Q: What is the target, and where does the binder sit on it?

A: The target is archaemetzincin, a zinc metalloprotease from Desulfurococcaceae. The site combines loops of polar, charged and aromatic residues with a largely nonpolar patch on helices. All structures and binding effects discussed here are computed, not measured.

Q: The binder is a nanobody, numbered sequentially along its chain rather than by an antibody scheme.

Target: MTRIILVPLTSYGVLEYLDALSEAIREAFEKSGVRVELTTWSEVVKPPIKCFSWERRQYLANCVADYLHSTIRLAGVDDDTVILGIGYLDGFEEDFNFIFGLALKNTRTAVVFTKRLKPEFYGQPPDFNLYFERLVKECVHELGHLAGLDHCITPGCVMNYSNDILGVDSKSRFFCEKCSLAIKHYMSSTK

Starting nanobody: QVQLVETGGGLVQPGGSLRLSCTASGFPSVYSHMNWVRQAPGKGLEWLSGIDGPSGNTYYADSVKGRFTISRDNAKNTLYLQMNSLQPDDTAVYFCAKNQGNRDASYNPGALDIWGQGTQVTVSS

Predicted starting complex, target first:
């Protein structure tokens, strides 16, 4: 059974959703016939200032993910446990003006940047259900990468590549049939 | 029908100013990273400026910092480029263009997927 630890990178925009988010992630994997064990880290793991670009007003995603990985592993979490950081931050990476998340397969660590998932970021009224739906989609997407999946072209699959918020809003939180079969194979063979 | 249309080009004297407009239709440009790019006679494409639609953050090439200002009017779905202190080597066709999603076009204009037809700016000496 794959173990996943959710790590808040900020208190704002994250802590009040962690329990519901854990449940929704479990449901998305269970719908694909895969059971996962989710726990939450008890402390906020604040990204270091060296990861912040003052010019861009954004965090370098690889820097945040590497720091998260090192911090959690040094605290005694084994290499088999998947680490998912979630933070109300705006992230970027080489060749990208922004990203919603980054998955590092070699360290079994991913991060989700939630600032661009908030409706308010786009000048819209607060909408907690829309924000939560977007959170679930991005978390399941990055965890799918860590489970061995690539991007998928099946319409509505959570593994669709989404390079803006319209792309996120046009897919579901669930894996398509093909991706579901693939993760069942990958995760069953690691028993 | 997705479209970008530039207007506001023309002939201007050295030291003069000009404001270009780019009106988007068929997509909500407020969710997009939008750019100005130019092509001078006999030269390749040069990225000038970008704006992240949602945040309003703006970015400039070193060659135009302090002289050019990118802005947006979301109600009109229109992008602007205010060009001041124009010189003869600013003579070019000016294009507005949309990023291919979240790709960074500041050093690779190939990251732009929707282009206007361009508007000619001529700075006569």
């Amino acid at each position: 059974m794959t173990r996943i630890i959710l790590v808040p990178l900020t208190s704002y925009g994250v802590l009040e959703y962690l329990d519901a988010l854990s449940e929704a992630i479990r449901e998305a994997f269970e719908k694909s016939g895969v059971r996962v064990e989710l726990t939450t880290w008890s402390e906020v793991v604040k990204p270091p200032i060296k990861c912040f670009s003052w010019e861009r007003r954004q965090y370098l995603a690889n820097c945040v993910a590497d720091y998260l990985h090192s911090t959690i592993r040094l605290a005694g979490v084994d290499d088999d446990t998947v680490i998912l950081g979630i933070g109300y931050l705006d992230g970027f990476e080489e060749d990208f003006n922004f990203i919603f998340g980054l998955a590092l397969k070699n360290t079994r660590t991913a991060v989700v940047f939630t600032k661009r998932l908030k409706p308010e970021f786009y000048g819209q009224p607060p909408d907690f259900n829309l924000y939560f739906e977007r959170l679930v989609k991005e978390c399941v997407h990055e965890l799918g990468h860590l489970a061995g999946l690539d991007h998928c072209i099946t319409p509505g699959c959570v593994m669709n590549y989404s390079n803006d918020i319209l792309g996120v809003d046009s897919k579901s939180r669930f894996f398509c049939e093909k991706c579901s079969l693939a993760i069942k194979h990958y995760m069953s063979s690691t028993k | 029908q997705v479209q970008l249309v530039e207007t506001g080009g023309g002939l201007v004297q050295p030291g003069g100013s000009l404001r270009l407009s780019c009106t988007a239709s068929g997509f909500p440009s407020v969710y997009s990273h939008m750019n100005w790019v130019r092509q001078a006679p006999g030269k390749g494409l040069e990225w000038l400026s970008g704006i992240d639609g949602p945040s309003g953050n703006t970015y400039y090439a070193d060659s135009v910092k302090g002289r050019f200002t990118i802005s947006r009017d979301n109600a009109k779905n229109t992008l602007y480029l205010q060009m001041n202190s124009l010189q003869p080597d600013d003579t070019a066709v000016y294009f507005c263009a949309k990023n291919q999603g979240n790709r960074d076009a500041s050093y690779n204009p190939g990251a732009l997927d929707i282009w206007g037809q361009g508007t000619q700016v001529t700075v006569s000496s």

What does Asn102Gln in the binder's CDR3 do?

A: Asn102 rests against target Phe96, Phe98 and Asn163, pairs its backbone with those of Asn97 and Asn163, and hydrogen-bonds to Tyr161 and the Phe98 backbone. The swap is predicted to be strongly deleterious compared with the start. No reliable bound arrangement emerges. An extra methylene probably pushes the amide out of a closely fitted network.

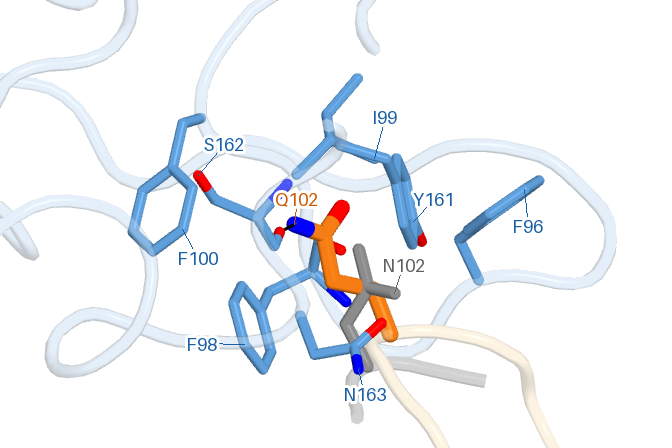
Asn102Gln, with the old side chain gray, the new one orange and target residues blue, including Phe96, Phe98, Tyr161 and Asn163. Dashes in these pictures mark polar contacts in a single prediction; the text goes by what most predictions agree on, which may be fewer bonds.

Q: And Arg103Glu, next door?

A: Binder Arg103 touches target Phe96 and makes a backbone hydrogen bond to Asn97. Reversing its charge is computed to be highly unfavorable, and the binder's placement becomes uncertain. Repulsion from nearby target Asp95 is one possible cause.

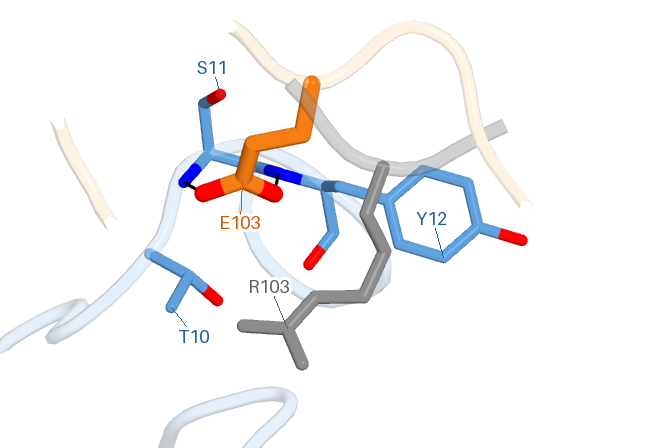
Arg103Glu, with the old binder laid onto the new pose, near target Thr10, Ser11 and Tyr12.

Q: What about Tyr31Arg in CDR1?

A: The tyrosine lies against target Tyr122, Ile165 and Leu166 and hydrogen-bonds to Gln124. Arginine is predicted to be very deleterious, leaving no trustworthy model of the complex. A charged group likely suits this nonpolar patch poorly.

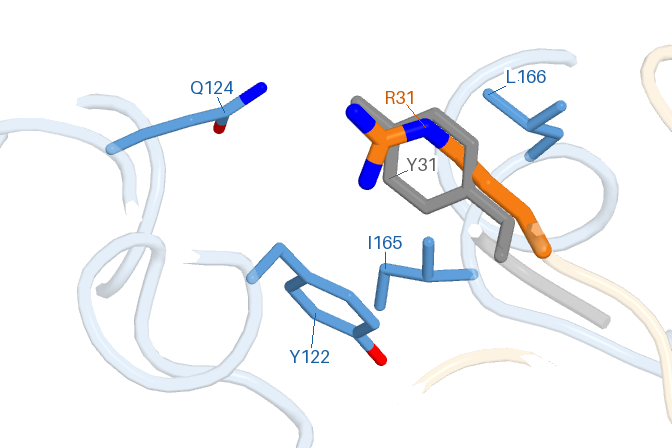
Tyr31Arg beside target Tyr122, Gln124, Ile165 and Leu166.

Q: How does His33Leu, also in CDR1, fare?

A: The histidine touches target Asn97 and hydrogen-bonds to it. This swap is predicted to be neutral, so the start remains the best design so far. Leucine contacts target Asn97 and Phe98 without that bond, while binder Asn102 and Arg103 lose their bonds to target Tyr161 and Asn97, respectively. Added nonpolar contact may offset the polar losses.

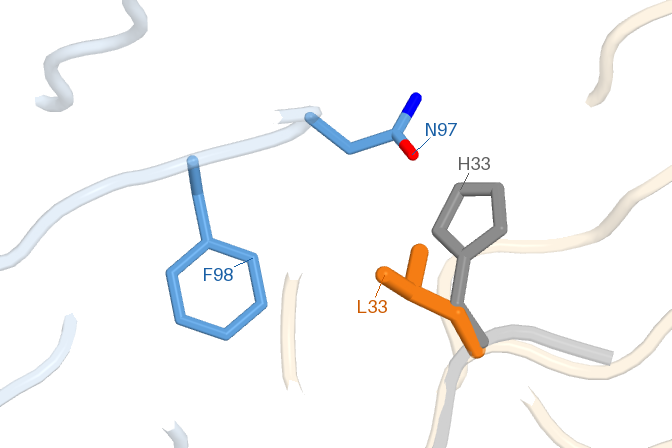
His33Leu with target Asn97 and Phe98.

Q: What happens with Pro54Tyr in CDR2?

A: The proline sits against the rings of target Phe121 and Tyr122. Tyrosine is computed to be strongly unfavorable. The binder cannot be placed with confidence, perhaps because there is no room for so large a side chain.

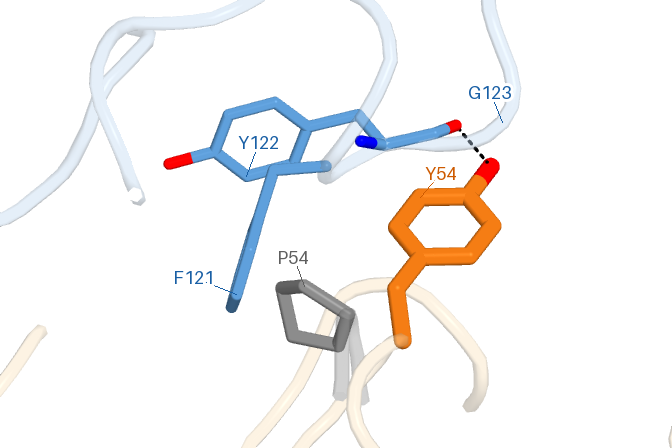
Pro54Tyr near target Phe121, Tyr122 and Gly123.

Q: And Ser106Arg in CDR3?

A: The serine has no consistent contact with the target. Arginine is predicted to be highly beneficial, making this the best design so far. It forms a salt bridge with target Glu55, though it also approaches the positive Arg56. Binder His33 gains contact with target Phe98, and binder Ser55 loses contact with target Phe121. The gain plausibly comes from a long side chain reaching a charge that serine cannot.

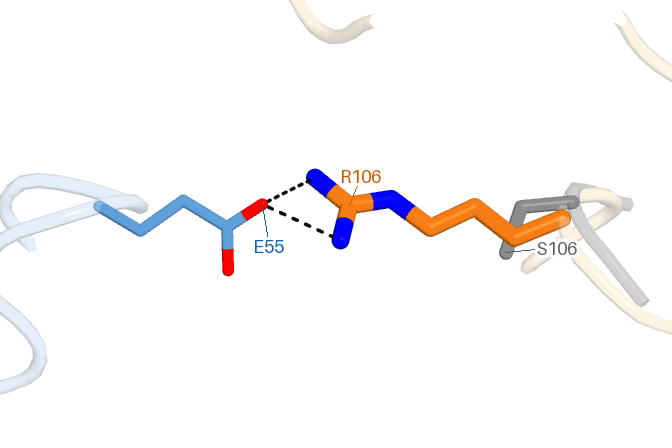
Ser106Arg with target Glu55.

Q: With Arg106 carried forward, what does Asp104Asn do?

A: In this design, CDR3's Asp104 forms a salt bridge with target Arg56, pairs backbones with Asp95, and touches Asp95, Phe96 and Asn97. The swap is predicted to be neutral and is not kept. Asparagine preserves the packing and backbone bond, trading the salt bridge for a hydrogen bond to target Asn97. Binder Arg106 also no longer lies close to target Arg56, so these changes may cancel.

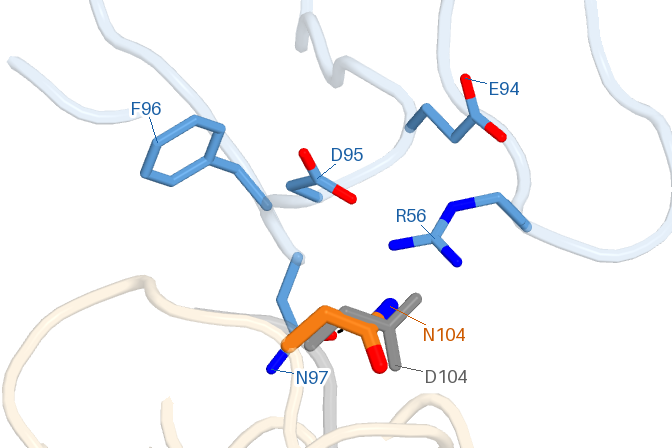
Asp104Asn among target Arg56, Asp95, Phe96 and Asn97.

Q: What about Tyr31Asn?

A: Here the binder's tyrosine contacts target Tyr122 and Ile165 and bonds to Gln124. Asparagine is predicted to be neutral, and tyrosine stays. The shorter side chain only grazes target Tyr122, so the contacts do not explain why it is tolerated.

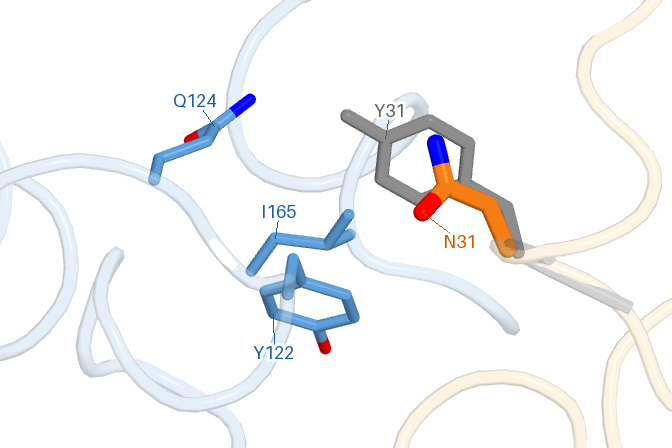
Tyr31Asn beside target Tyr122, Gln124 and Ile165.

Q: How does Asp104Pro compare?

A: The binder's aspartate has its salt bridge to target Arg56, its backbone bond to Asp95 and its packing along that loop. Proline is computed to be very unfavorable, with no dependable pose. It lacks a backbone NH and restricts the chain's shape, either of which could upset the pairing of the loops.

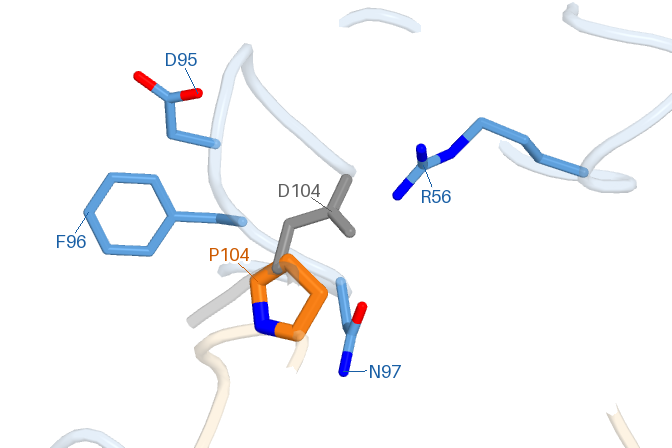
Asp104Pro with target Arg56, Asp95, Phe96 and Asn97.

Q: And Arg103Trp?

A: In the best design so far, binder Arg103 makes only its backbone bond to target Asn97. The change is predicted to be neutral and is left behind. Tryptophan retains that bond and leans on target Phe96, apparently adding little.

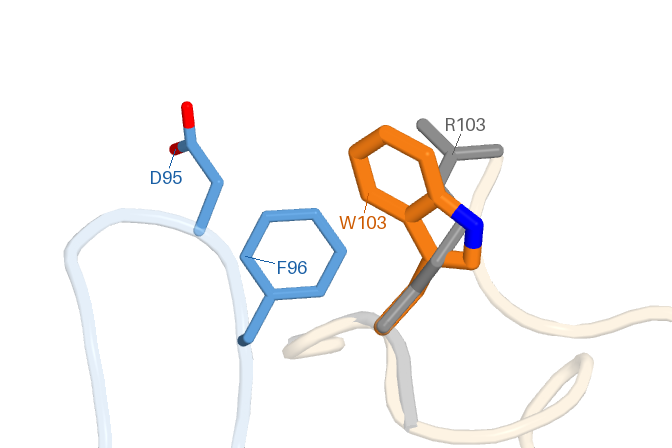
Arg103Trp near target Asp95 and Phe96.

Q: What does Asn57Gln in CDR2 do?

A: The asparagine hydrogen-bonds to the backbone of target Arg56. Lengthening it is predicted to be neutral, so the swap is not adopted. Glutamine merely brushes target Glu55, Arg56 and Arg57, while binder Ser55 regains contact with target Phe121. The lost bond may be worth little.

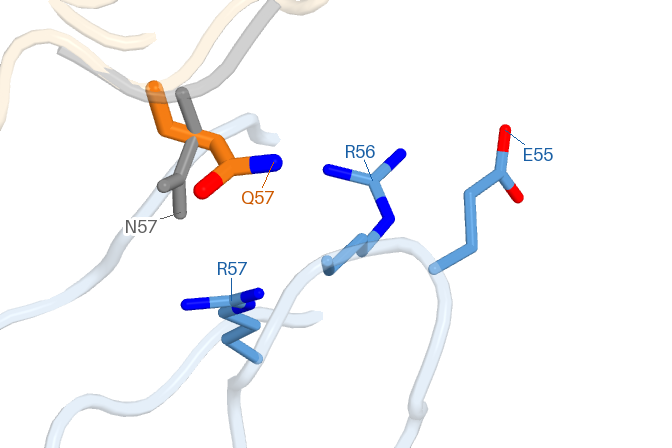
Asn57Gln beside target Glu55, Arg56 and Arg57.

Q: And Asn57Ile?

A: This replaces the same asparagine, with its bond to the target Arg56 backbone. Isoleucine is computed to be favorable and joins Arg106 in the best design so far. It lies against target Arg57. Arginine has a hydrocarbon stretch below its charged tip, and covering that may be worth more than a hydrogen bond that water can replace.

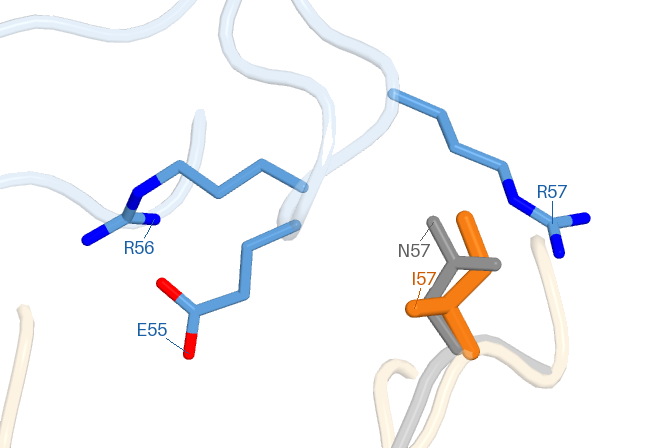
Asn57Ile beside target Glu55, Arg56 and Arg57.

Q: On that design, what about Pro54Ala?

A: The binder's proline still meets target Phe121 and Tyr122. Alanine is predicted to be beneficial and is carried forward. It touches the same rings, so the contacts alone do not explain the gain. A smaller, less constrained residue may let CDR2 settle more comfortably.

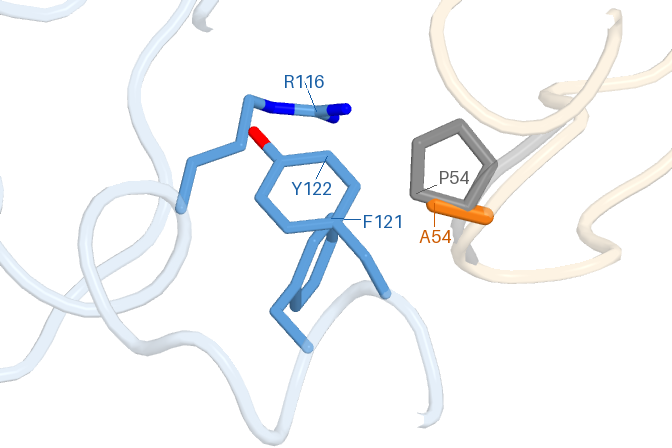
Pro54Ala with target Arg116, Phe121 and Tyr122.

Q: How does Arg103Lys fare?

A: Binder Arg103 again offers just its backbone bond to target Asn97. Lysine is predicted to be neutral, so arginine stays. The bond persists, though binder Tyr59 loses contact with target Arg56. Taken with tryptophan and glutamate, this suggests a position that accepts varied shapes but not negative charge.

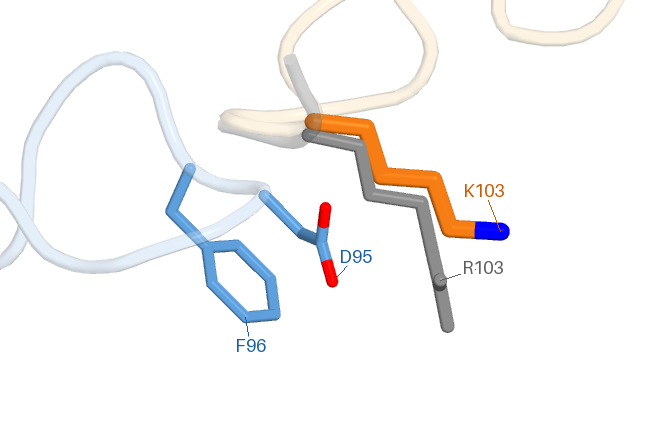
Arg103Lys near target Asp95 and Phe96.

Q: What does Asp104Pro do now that the binder has Ile57 and Ala54?

A: The aspartate still bridges to target Arg56, bonds to the Asp95 backbone and touches Asp95, Phe96 and Asn97. Proline is again predicted to be strongly deleterious. This time it is modelled against target Asp95 and Phe96, without the salt bridge or backbone bond. Binder Ser55 and Tyr59 also lose contacts, although His33 gains a bond to target Asn97. Since asparagine does without the salt bridge, the backbone disruption is the likelier cause.

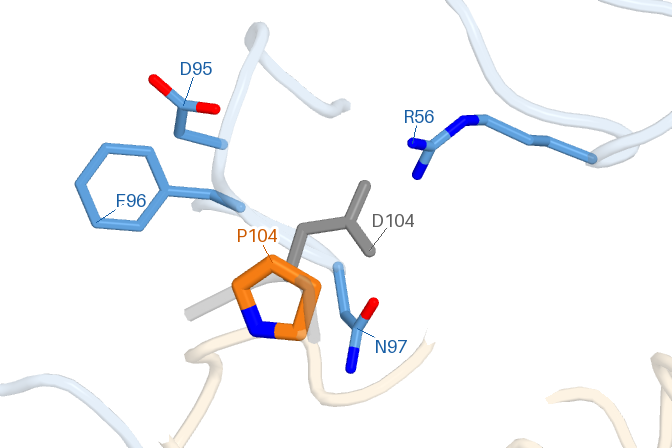
Asp104Pro among target Arg56, Asp95, Phe96 and Asn97.

Q: And Tyr31Met?

A: The binder's tyrosine now contacts target Tyr122, Ile165 and Leu166 and bonds to Gln124. Methionine is computed to be unfavorable. It reaches the same nonpolar residues, so the missing hydrogen bond or flat ring may account for the cost.

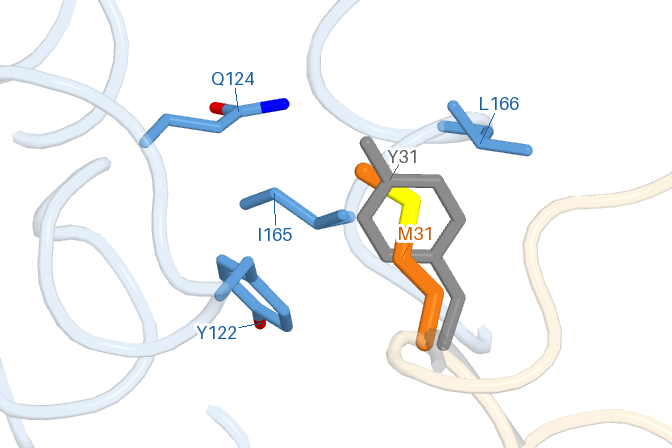
Tyr31Met with target Tyr122, Gln124, Ile165 and Leu166.

Q: What about Ala54Met?

A: The binder's alanine rests on target Phe121 and Tyr122. This swap is predicted to be highly deleterious, even though methionine touches both rings. As with tyrosine here, excess bulk is the probable problem.

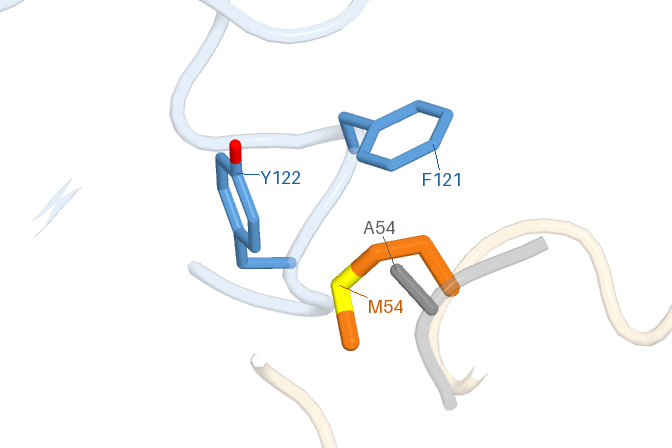
Ala54Met beside target Phe121 and Tyr122.

Q: How does Tyr31Asn fare on the best design so far?

A: The tyrosine covers target Tyr122, Ile165 and Leu166 and bonds to Gln124. In this setting, asparagine is computed to be strongly unfavorable. It scarcely reaches target Tyr122, and binder Ser55 loses contact with target Phe121. The same swap is predicted to be neutral without Ile57 and Ala54, so reliance on the tyrosine may depend on CDR2, though the contacts do not settle why.

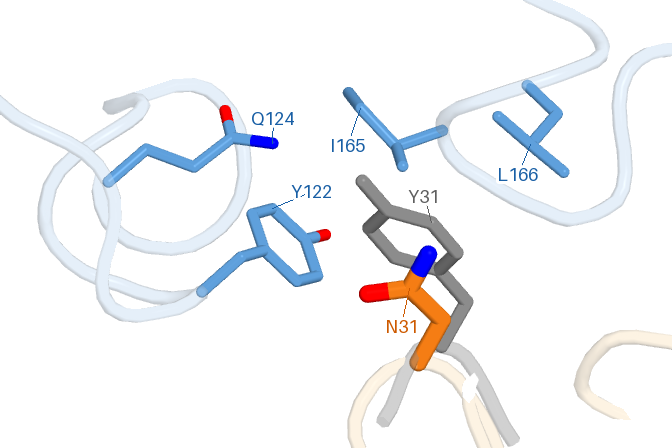
Tyr31Asn with target Tyr122, Gln124, Ile165 and Leu166.

Q: Which design ranks highest overall?

A: The one carrying Pro54Ala, Asn57Ile and Ser106Arg. Together they are predicted to be highly beneficial relative to the start, and the interface is modelled with confidence.

Its sequence: QVQLVETGGGLVQPGGSLRLSCTASGFPSVYSHMNWVRQAPGKGLEWLSGIDGASGITYYADSVKGRFTISRDNAKNTLYLQMNSLQPDDTAVYFCAKNQGNRDARYNPGALDIWGQGTQVTVSS

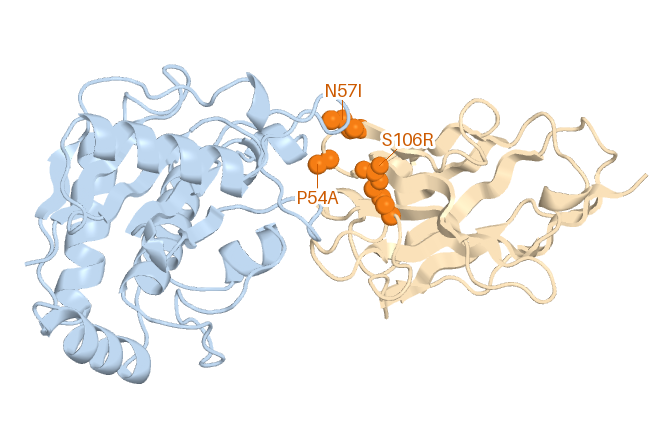
The whole final complex, with the target pale blue, the binder pale orange and the side chains from Pro54Ala, Asn57Ile and Ser106Arg as orange spheres.

Q: What does this target want from a binder?

A: The predictions favor a CDR3 that pairs its backbone with the target's loops through binder positions 102 to 104. That means asparagine at 102 and aspartate or asparagine at 104, while 103 accepts arginine, lysine or tryptophan. Arginine at 106 adds a salt bridge to target Glu55.

In the other binder loops, they favor tyrosine at 31 against the target's helical patch, a small alanine at 54 against target Phe121 and Tyr122, and nonpolar isoleucine at 57 against target Arg57. Histidine and leucine serve about equally at 33. Binder Val30, Ser55 and Tyr59 add packing, and Asp52 pairs with target Arg116 despite lying near target Asp90, but no swap tests these positions.

The predictions argue against lengthening binder Asn102, negative charge at 103, proline at 104, bulk at 54, and giving up Tyr31, even though one design tolerates asparagine there.